Antibody design against an arginine-rich face of a bacterial monooxygenase

This site posed a mixed chemical problem. A helix and the following loop were crowded with arginines, whose charged tips sit on long, greasy stems, while acidic side chains, leucines and exposed backbone lay nearby. A binder had to accommodate charge, shape and hydrogen bonding together.

Target sequence: MTRRVRVLVWHADLGAPEELLETYHQVSRKMAGTAGLLGNELLRSTTEPGTYVLISEWESLAAFRAWDVSDGHLVTVPLRRFRDPRRPGRPFDICEVDAAY

Starting antibody Fv: VH: DVQLQESGPSLVKPSQTLSLTCSVTGDTTLVFDMSWIRKFPGNRLEYMGYVELNGNAVYNPSLKSRISITRDTSKNQYYLDLNSVTTEDTATYYCANDNFDYWGQGTLVTVSA VL: DIVLTQSPATLSVTPGNSVSLSCRASQSIYSFLHWYQQKSHESPRLLIKAANLLNSGIPSRFSGSGSGTDFTLSINSVETEDFGMYFCQQLFTLPYTFGGGTKLEIK

Computed backbone of the complex, before any changes:
Amino acid sequence: MTRRVRVLVWHADLGAPEELLETYHQVSRKMAGTAGLLGNELLRSTTEPGTYVLISEWESLAAFRAWDVSDGHLVTVPLRRFRDPRRPGRPFDICEVDAAY
Amino acid sequence: DVQLQESGPSLVKPSQTLSLTCSVTGDTTLVFDMSWIRKFPGNRLEYMGYVELNGNAVYNPSLKSRISITRDTSKNQYYLDLNSVTTEDTATYYCANDNFDYWGQGTLVTVSA
Amino acid sequence: DIVLTQSPATLSVTPGNSVSLSCRASQSIYSFLHWYQQKSHESPRLLIKAANLLNSGIPSRFSGSGSGTDFTLSINSVETEDFGMYFCQQLFTLPYTFGGGTKLEIK
Repeated sequence: MTRRVRVLVWHADLGAPEELLETYHQVSRKMAGTAGLLGNELLRSTTEPGTYVLISEWESLAAFRAWDVSDGHLVTVPLRRFRDPRRPGRPFDICEVDAAY
Repeated sequence: DVQLQESGPSLVKPSQTLSLTCSVTGDTTLVFDMSWIRKFPGNRLEYMGYVELNGNAVYNPSLKSRISITRDTSKNQYYLDLNSVTTEDTATYYCANDNFDYWGQGTLVTVSA
Repeated sequence: DIVLTQSPATLSVTPGNSVSLSCRASQSIYSFLHWYQQKSHESPRLLIKAANLLNSGIPSRFSGSGSGTDFTLSINSVETEDFGMYFCQQLFTLPYTFGGGTKLEIK
């Protein structure tokens, strides 16, 4: 059965919160209409200042993978500088929705 | 822990293609993107570009017409090709991971007739 | 391209004394700056991330400060193994340029 996917990417503003938000808007506008993309949100941590999580939701893992390897993925390059340098290793996770209410 | 190792020819003739390999060993799950950096004689460092695990690459505009950075995830290897080299491409070449906390030992490539 | 200007070009110090190395950016790079040490015939070693975050395994005598255009690497009580080249790198705008370096040498 096809499950929805949520992709989480940890970011830090590094003293540039307005630049991060502006970049997020620019990227998200270019992402509009992407096949299989259900939406995305930028979350600001209330407990860890300067930390953000970008969550996107996809119709399926296959839809995400198709976009991930496409030229369309390059739209996100301006956000790469904001990946959280405090997180060792992988700054993202790719999750299937296992349950929901 | 991760180890990075550059390999390839140490001498390349002008107009040829410089081709290098970066091999990753140890905990390969700690490496996603791979960058290439070179150090010229005289201690000048130049960022060349990177490739993501998904195969997408982004290059320094000054090199964009001549550079290709690719990868083979099944071999845990990343590749640098630099076309149409001149003596000005003589440098020590490094690969480094996405956080720049792991670097290869570097490999000196001399471009000479 | 963003230019990083490191000063001084050479800094002579007696082991045990403290030093500060400067990196200035041609435009604001906020806190998007890394500091590296490179000894002869070695690869760069990441010391400081994001202007002031000490990298894992780096001695606490190293610290970074600054934001915007002016950045400082400080070494408290220099040890003999600290001699070598020090570089800053900006990670705000591609290409991720480096400074020209500061040589730390024994006085």

All structures and outcomes were computed, and nothing was measured in a laboratory. H: and L: mark the antibody's heavy and light chains, numbered sequentially along each chain, and unprefixed residues belong to the target. Each trial was compared with the parent, the best design up to that point.

The first trial changed L:serine 31 to leucine in CDR-L1, and the variant was predicted to bind more strongly than the starting design. Both residues packed against Leu14 and made a backbone-to-backbone hydrogen bond with it. Since the contacts were alike, the gain probably came from a larger nonpolar side chain covering the target's leucine better. This variant became the parent.

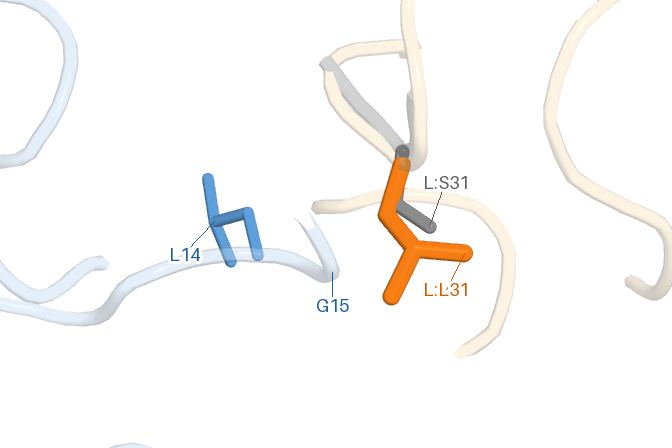
L:serine 31 to leucine beside Leu14 and Gly15, with the old side chain gray, the new one orange and target residues blue. Throughout, dashed lines are the polar contacts of just the one model drawn; a bond that most other predictions lack is treated as absent in the text.

With H:valine 58 to leucine and L:phenylalanine 92 to tyrosine in place, the binder appeared in the model to match the parent. H:Leu58 rested on Val77, which valine had only grazed. L:Tyr92 in CDR-L3 kept its packing and backbone hydrogen bond with Arg81 and added packing and a hydrogen bond with Glu19. The extra contacts brought no evident benefit, and the parent stayed.

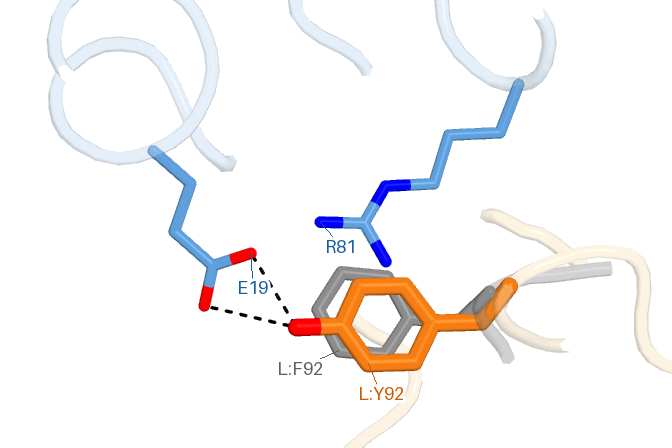
L:phenylalanine 92 to tyrosine, with Glu19 and Arg81.

Upon changing H:phenylalanine 32 to tyrosine and H:asparagine 54 to arginine, the complex was predicted to form less readily. H:Tyr32 in CDR-H1 retained the packing along Gly89, Arg90 and Pro91 and also reached Phe92. In CDR-H2, H:Arg54 traded asparagine's hydrogen bonds to Asp68 and His73 for a salt bridge with Asp68, while bringing positive charge close to Arg83. That exchange was a plausible cause, though it was not tested alone.

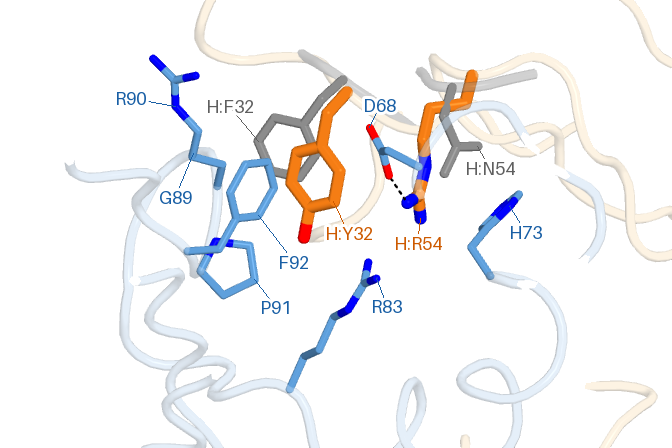
H:phenylalanine 32 to tyrosine and H:asparagine 54 to arginine, with Asp68, His73, Arg83 and Gly89 to Phe92.

For H:glutamate 52 to histidine, computed binding was essentially unaltered. This CDR-H2 position gave up a salt bridge with Arg80 and packed on His73 instead, while H:Asn56 gained a hydrogen bond to the Ser70 backbone. Either the bridge was worth little or the new contacts offset its loss. The replacement was not kept.

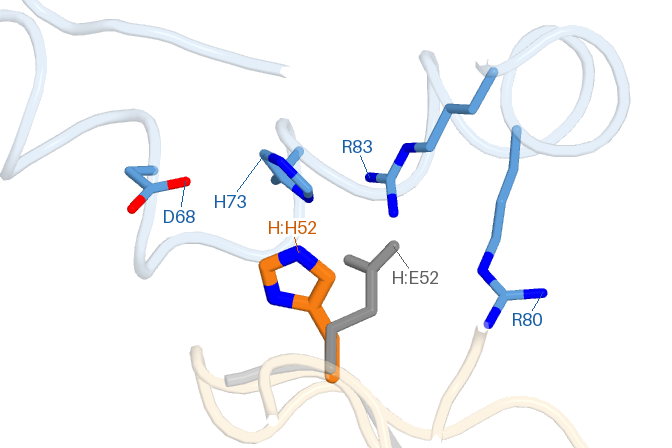
H:glutamate 52 to histidine, with Asp68, His73, Arg80 and Arg83.

A variant changing H:leucine 30 to glycine was predicted to bind as effectively as the parent. The leucine had only brushed Gly89, and glycine only brushed Arg90, suggesting that this CDR-H1 side chain contributed little. The parent was retained.

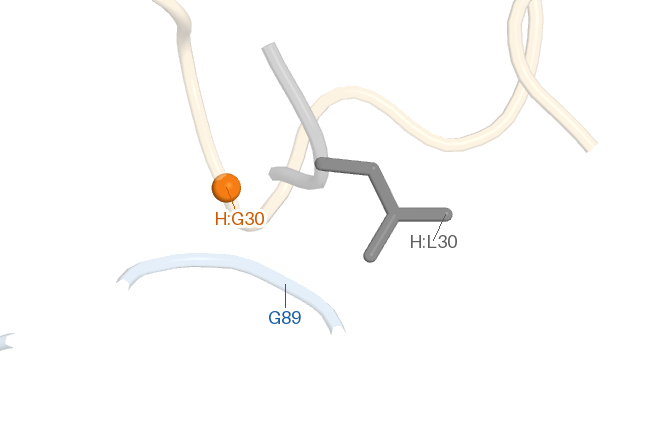
H:leucine 30 to glycine, near Gly89.

With H:glutamate 52 to arginine, the modelled binder underperformed the parent. Arginine packed on His73 and hydrogen-bonded to it, but the Arg80 salt bridge disappeared. Histidine had lost that bridge without penalty, so the likelier problem was a long, positive side chain near the target's arginines.

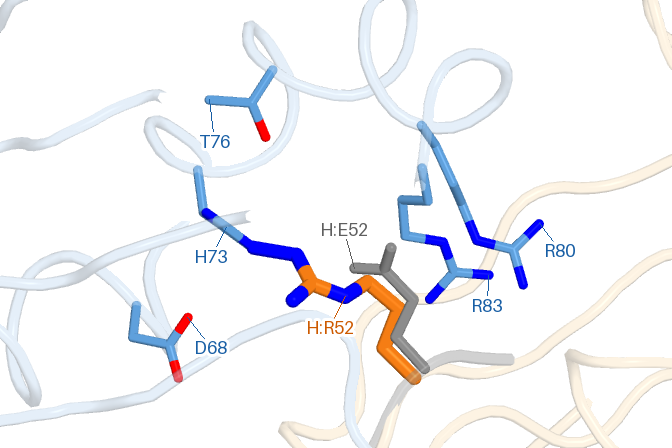
H:glutamate 52 to arginine, with Asp68, His73, Thr76, Arg80 and Arg83.

When H:asparagine 56 to lysine was combined with L:phenylalanine 32 to leucine, the complex was predicted to form far less readily. H:Lys56 left Leu74 for Val69, Ser70 and His73 and formed a salt bridge with Asp71. L:Leu32 still touched Leu14 and Arg81 but no longer reached Phe82. Its neighbors also lost hydrogen bonds, L:Tyr30 with Glu19 and L:Leu31 with Leu14. The aromatic ring may have braced CDR-L1, although the lysine could have shared the blame.

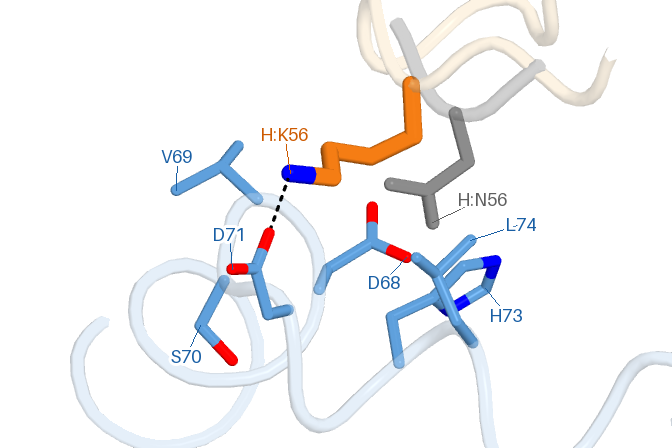
H:asparagine 56 to lysine, with Asp68 to Asp71, His73 and Leu74.

For L:tyrosine 30 to isoleucine with L:leucine 31 to glutamine, computed binding was weaker. Tyrosine had lain across Gly15, Ala16 and Glu19 and hydrogen-bonded to the glutamate, whereas isoleucine only packed on Glu19. Glutamine scarcely met Leu14 and lost the backbone hydrogen bond. Across the interface, H:Asn54 lost its bond to His73. The pair seemed to loosen the light chain's hold on the Leu14 loop.

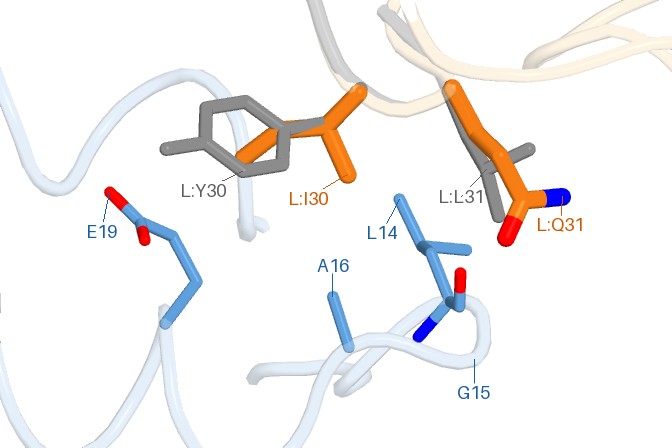
L:tyrosine 30 to isoleucine and L:leucine 31 to glutamine, with Leu14, Gly15, Ala16 and Glu19, the old binder laid onto the new pose.

A variant combining H:leucine 30 to glutamine, H:phenylalanine 32 to tryptophan and L:leucine 31 to valine was a weaker predicted binder. Glutamine made no lasting contact, and tryptophan kept the old packing while adding Phe92. The shorter L:Val31 touched Leu14 without the backbone hydrogen bond. CDR-H2 also shifted, placing H:Glu52 near the like charge of Asp68 and breaking the bond from H:Asn54 to His73. No single replacement could be held responsible.

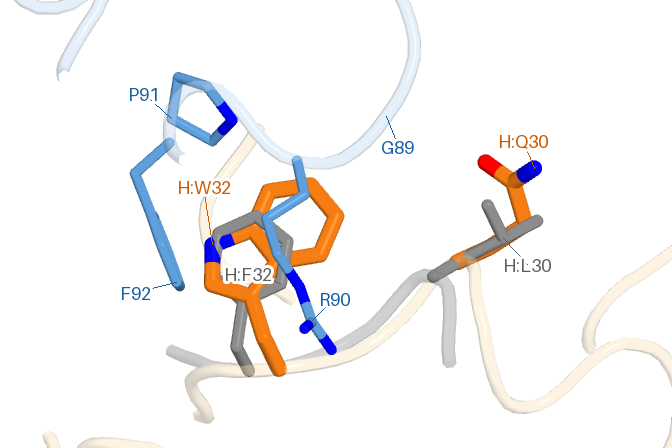
H:phenylalanine 32 to tryptophan and H:leucine 30 to glutamine, with Gly89 to Phe92.

With H:phenylalanine 32 to tyrosine and H:asparagine 56 to histidine in place, the binder was predicted to outbind the parent. H:Tyr32 packed along Arg90, Pro91 and Phe92, giving up Gly89. Where asparagine had simply rested on Leu74, H:His56 also packed on Ser70 and His73 and hydrogen-bonded to the backbone of Asp68, Val69 and Ser70. A compact polar ring plausibly suited this exposed backbone, though its contribution was not isolated. Both replacements were carried forward.

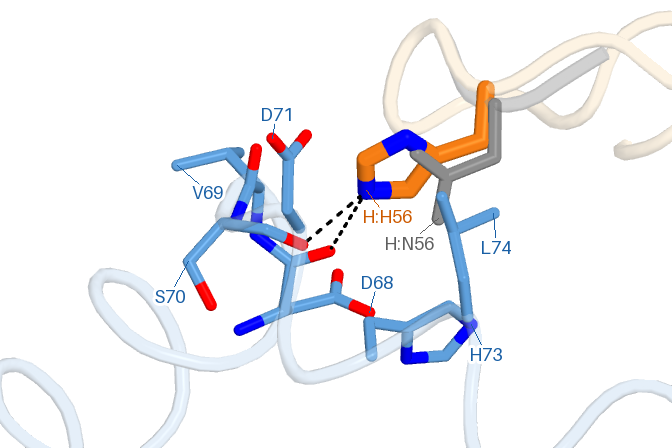
H:asparagine 56 to histidine, with Asp68 to Asp71, His73 and Leu74.

Upon changing H:threonine 29 to isoleucine, H:aspartate 101 to glutamate and L:phenylalanine 92 to leucine, the modelled complex formed less readily. H:Ile29 gained a backbone hydrogen bond to Arg90, and H:101 in CDR-H3 made no stable contact in either form. L:Leu92 preserved the packing and backbone bond with Arg81. The contacts did not explain the decline.

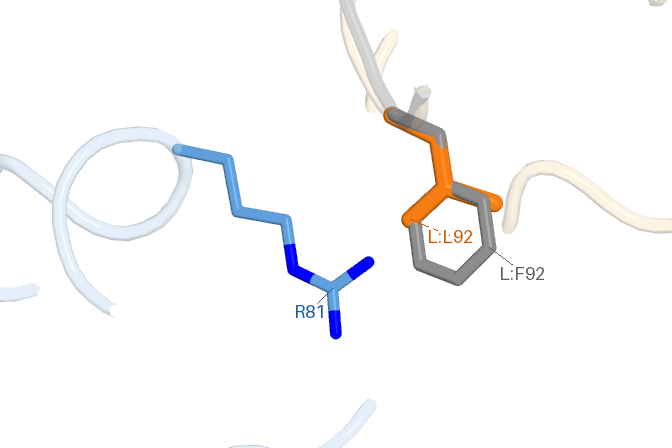
L:phenylalanine 92 to leucine, beside Arg81.

For L:tyrosine 96 to tryptophan, computed binding was about the same. The larger CDR-L3 ring reached Arg80, where tyrosine had made no lasting contact, and L:Ala50 picked up Leu14. However, H:Glu52 lost its salt bridge with Arg80, so gains and losses may have cancelled. The parent stood.

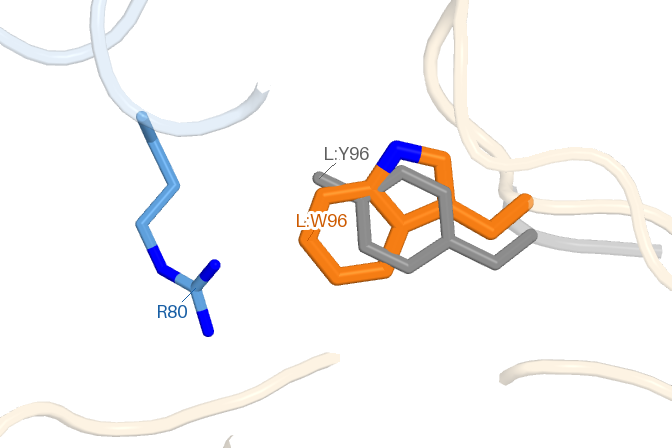
L:tyrosine 96 to tryptophan, beside Arg80.

A variant with H:leucine 30 to glutamine, L:tyrosine 30 to asparagine and L:phenylalanine 92 to arginine was a much weaker predicted binder. H:Gln30 again stayed clear of the target. L:Asn30 touched only Ala16, and L:Leu31 lost its backbone bond to Leu14. L:Arg92 formed a salt bridge with Glu19, but its packing and backbone bond with Arg81 gave way to a close approach of like charges. The bridge apparently could not make up for these losses.

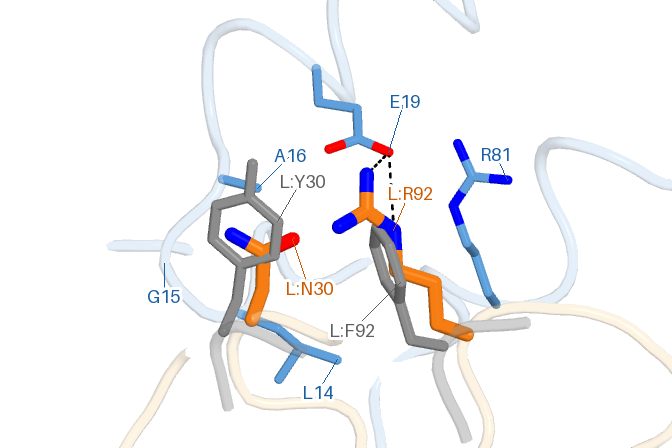
L:tyrosine 30 to asparagine and L:phenylalanine 92 to arginine, with Leu14, Gly15, Ala16, Glu19 and Arg81.

With H:valine 58 to isoleucine, L:leucine 53 to phenylalanine and L:leucine 54 to arginine, the binder was expected to outbind the parent. Of these, only L:Phe53 in CDR-L2 made steady contact, packing on Arg86 as leucine had. Elsewhere, H:Tyr50 gained a hydrogen bond to Arg80 and L:Ala50 packed on Leu14. An aromatic face can pair favorably with arginine's flat, charged tip, but that explanation remained an inference. All three replacements entered the new parent.

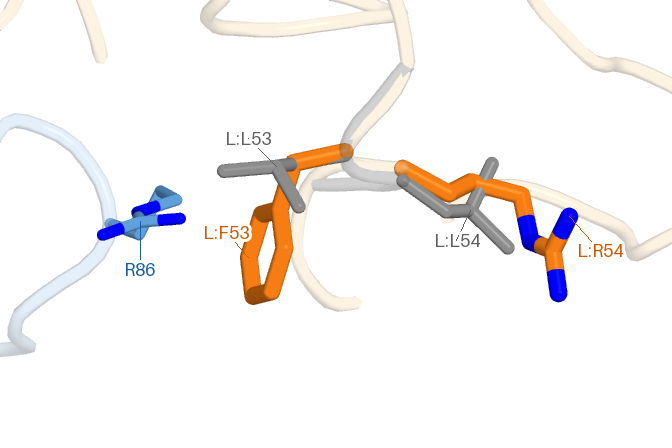
L:leucine 53 to phenylalanine and L:leucine 54 to arginine, with Arg86.

After H:tyrosine 32 to glutamate, H:asparagine 99 to isoleucine and L:tyrosine 30 to glutamate, the complex was predicted to form far less readily. The model could not place the variant reliably, so its contacts were unknown. In the parent, the tyrosines had covered Arg90 to Phe92 and Gly15 to Glu19, while H:Asn99 in CDR-H3 had only skimmed the target. Losing both rings, and perhaps setting an acid near Glu19, could have undone the fit.

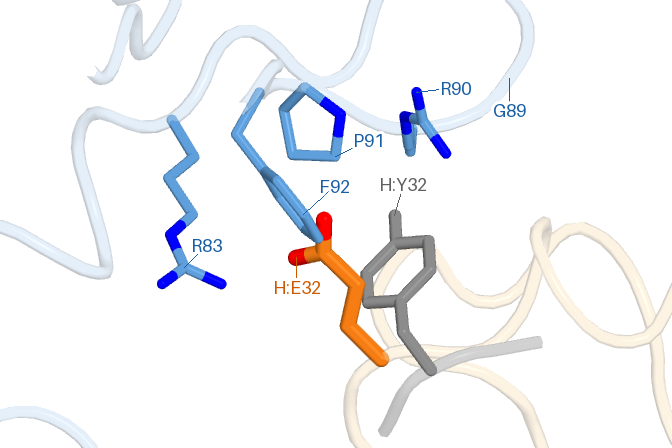
H:tyrosine 32 to glutamate, with Arg83 and Gly89 to Phe92, the variant laid onto the earlier design's pose.

For H:tyrosine 50 to tryptophan, L:lysine 49 to methionine and L:phenylalanine 53 to tyrosine, computed binding was essentially unchanged. H:Trp50 packed on Arg80 without tyrosine's hydrogen bond. In the framework, L:Met49 exchanged lysine's bond to the Pro85 backbone for packing on Pro85 and Arg86. L:Tyr53 stayed on Arg86. Packing may have substituted for polar contacts, and the parent was retained.

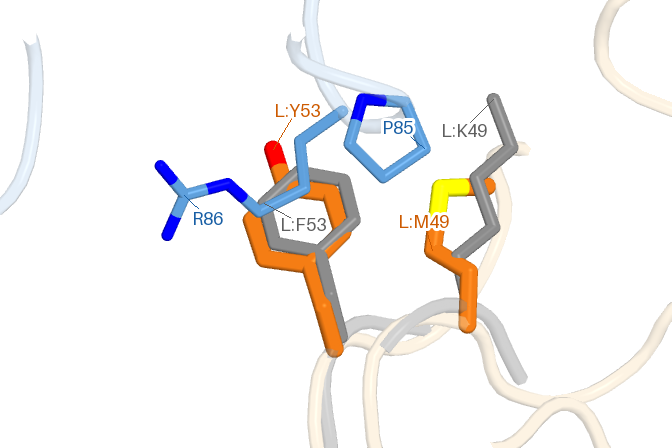
L:lysine 49 to methionine and L:phenylalanine 53 to tyrosine, with Pro85 and Arg86.

A variant with L:tyrosine 30 to phenylalanine, L:leucine 31 to phenylalanine and L:lysine 49 to tyrosine was predicted to bind far more weakly. All three rings packed on the target, but the hydrogen bonds to Glu19, Leu14 and Pro85 vanished, as did that from H:Tyr50 to Arg80. The last two had been lost without net penalty in the preceding trial, which pointed toward CDR-L1, although a bulky ring at L:49 could also have interfered.

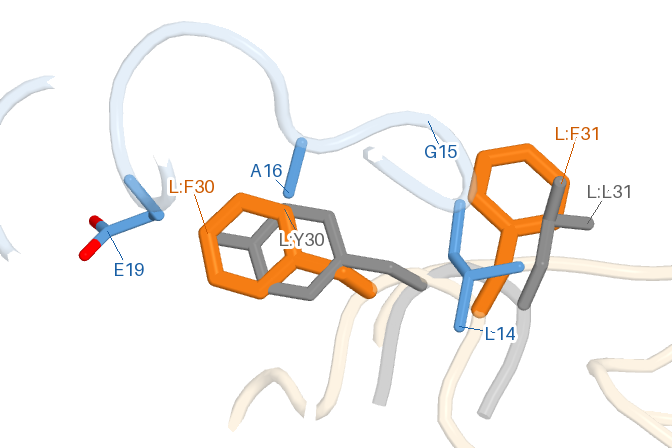
L:tyrosine 30 to phenylalanine and L:leucine 31 to phenylalanine, with Leu14, Gly15, Ala16 and Glu19.

The best design overall came from the fourteenth trial and carried H:Tyr32, H:His56, H:Ile58, L:Leu31, L:Phe53 and L:Arg54. Its interface was modelled with confidence, and its predicted binding was far better than at the start.

Final design: VH: DVQLQESGPSLVKPSQTLSLTCSVTGDTTLVYDMSWIRKFPGNRLEYMGYVELNGHAIYNPSLKSRISITRDTSKNQYYLDLNSVTTEDTATYYCANDNFDYWGQGTLVTVSA VL: DIVLTQSPATLSVTPGNSVSLSCRASQSIYLFLHWYQQKSHESPRLLIKAANFRNSGIPSRFSGSGSGTDFTLSINSVETEDFGMYFCQQLFTLPYTFGGGTKLEIK

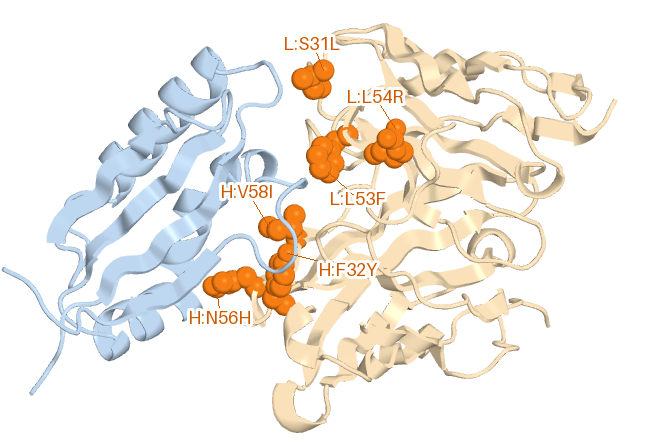
The whole final complex, with the target pale blue, the binder pale orange and side chains that differ from the start as orange spheres.

On the light chain, the predictions favored a close fit around the Leu14 loop: tyrosine at L:30 bonding to Glu19, leucine at L:31 with its backbone bond intact, and phenylalanine at L:32 reaching Phe82. Every variant that moved away from this arrangement fared worse, though each carried several replacements. Along the arginines, the best design placed aromatic rings at H:32, H:50, L:53 and L:92, with H:Asp33, H:Glu52 and H:Asp98 supplying salt bridges to Arg80 and H:Asp33 also engaging Arg83. Near Asp68 and His73, the predictions favored compact hydrogen-bonding residues, asparagine at H:54 and histidine at H:56.

They disfavored arginine at H:52, and variants with a long positive side chain at H:54, H:56 or L:92 also fell behind despite their new salt bridges. Above all, the predictions argued against trading the CDR-L1 hydrogen bonds for extra bulk or charge.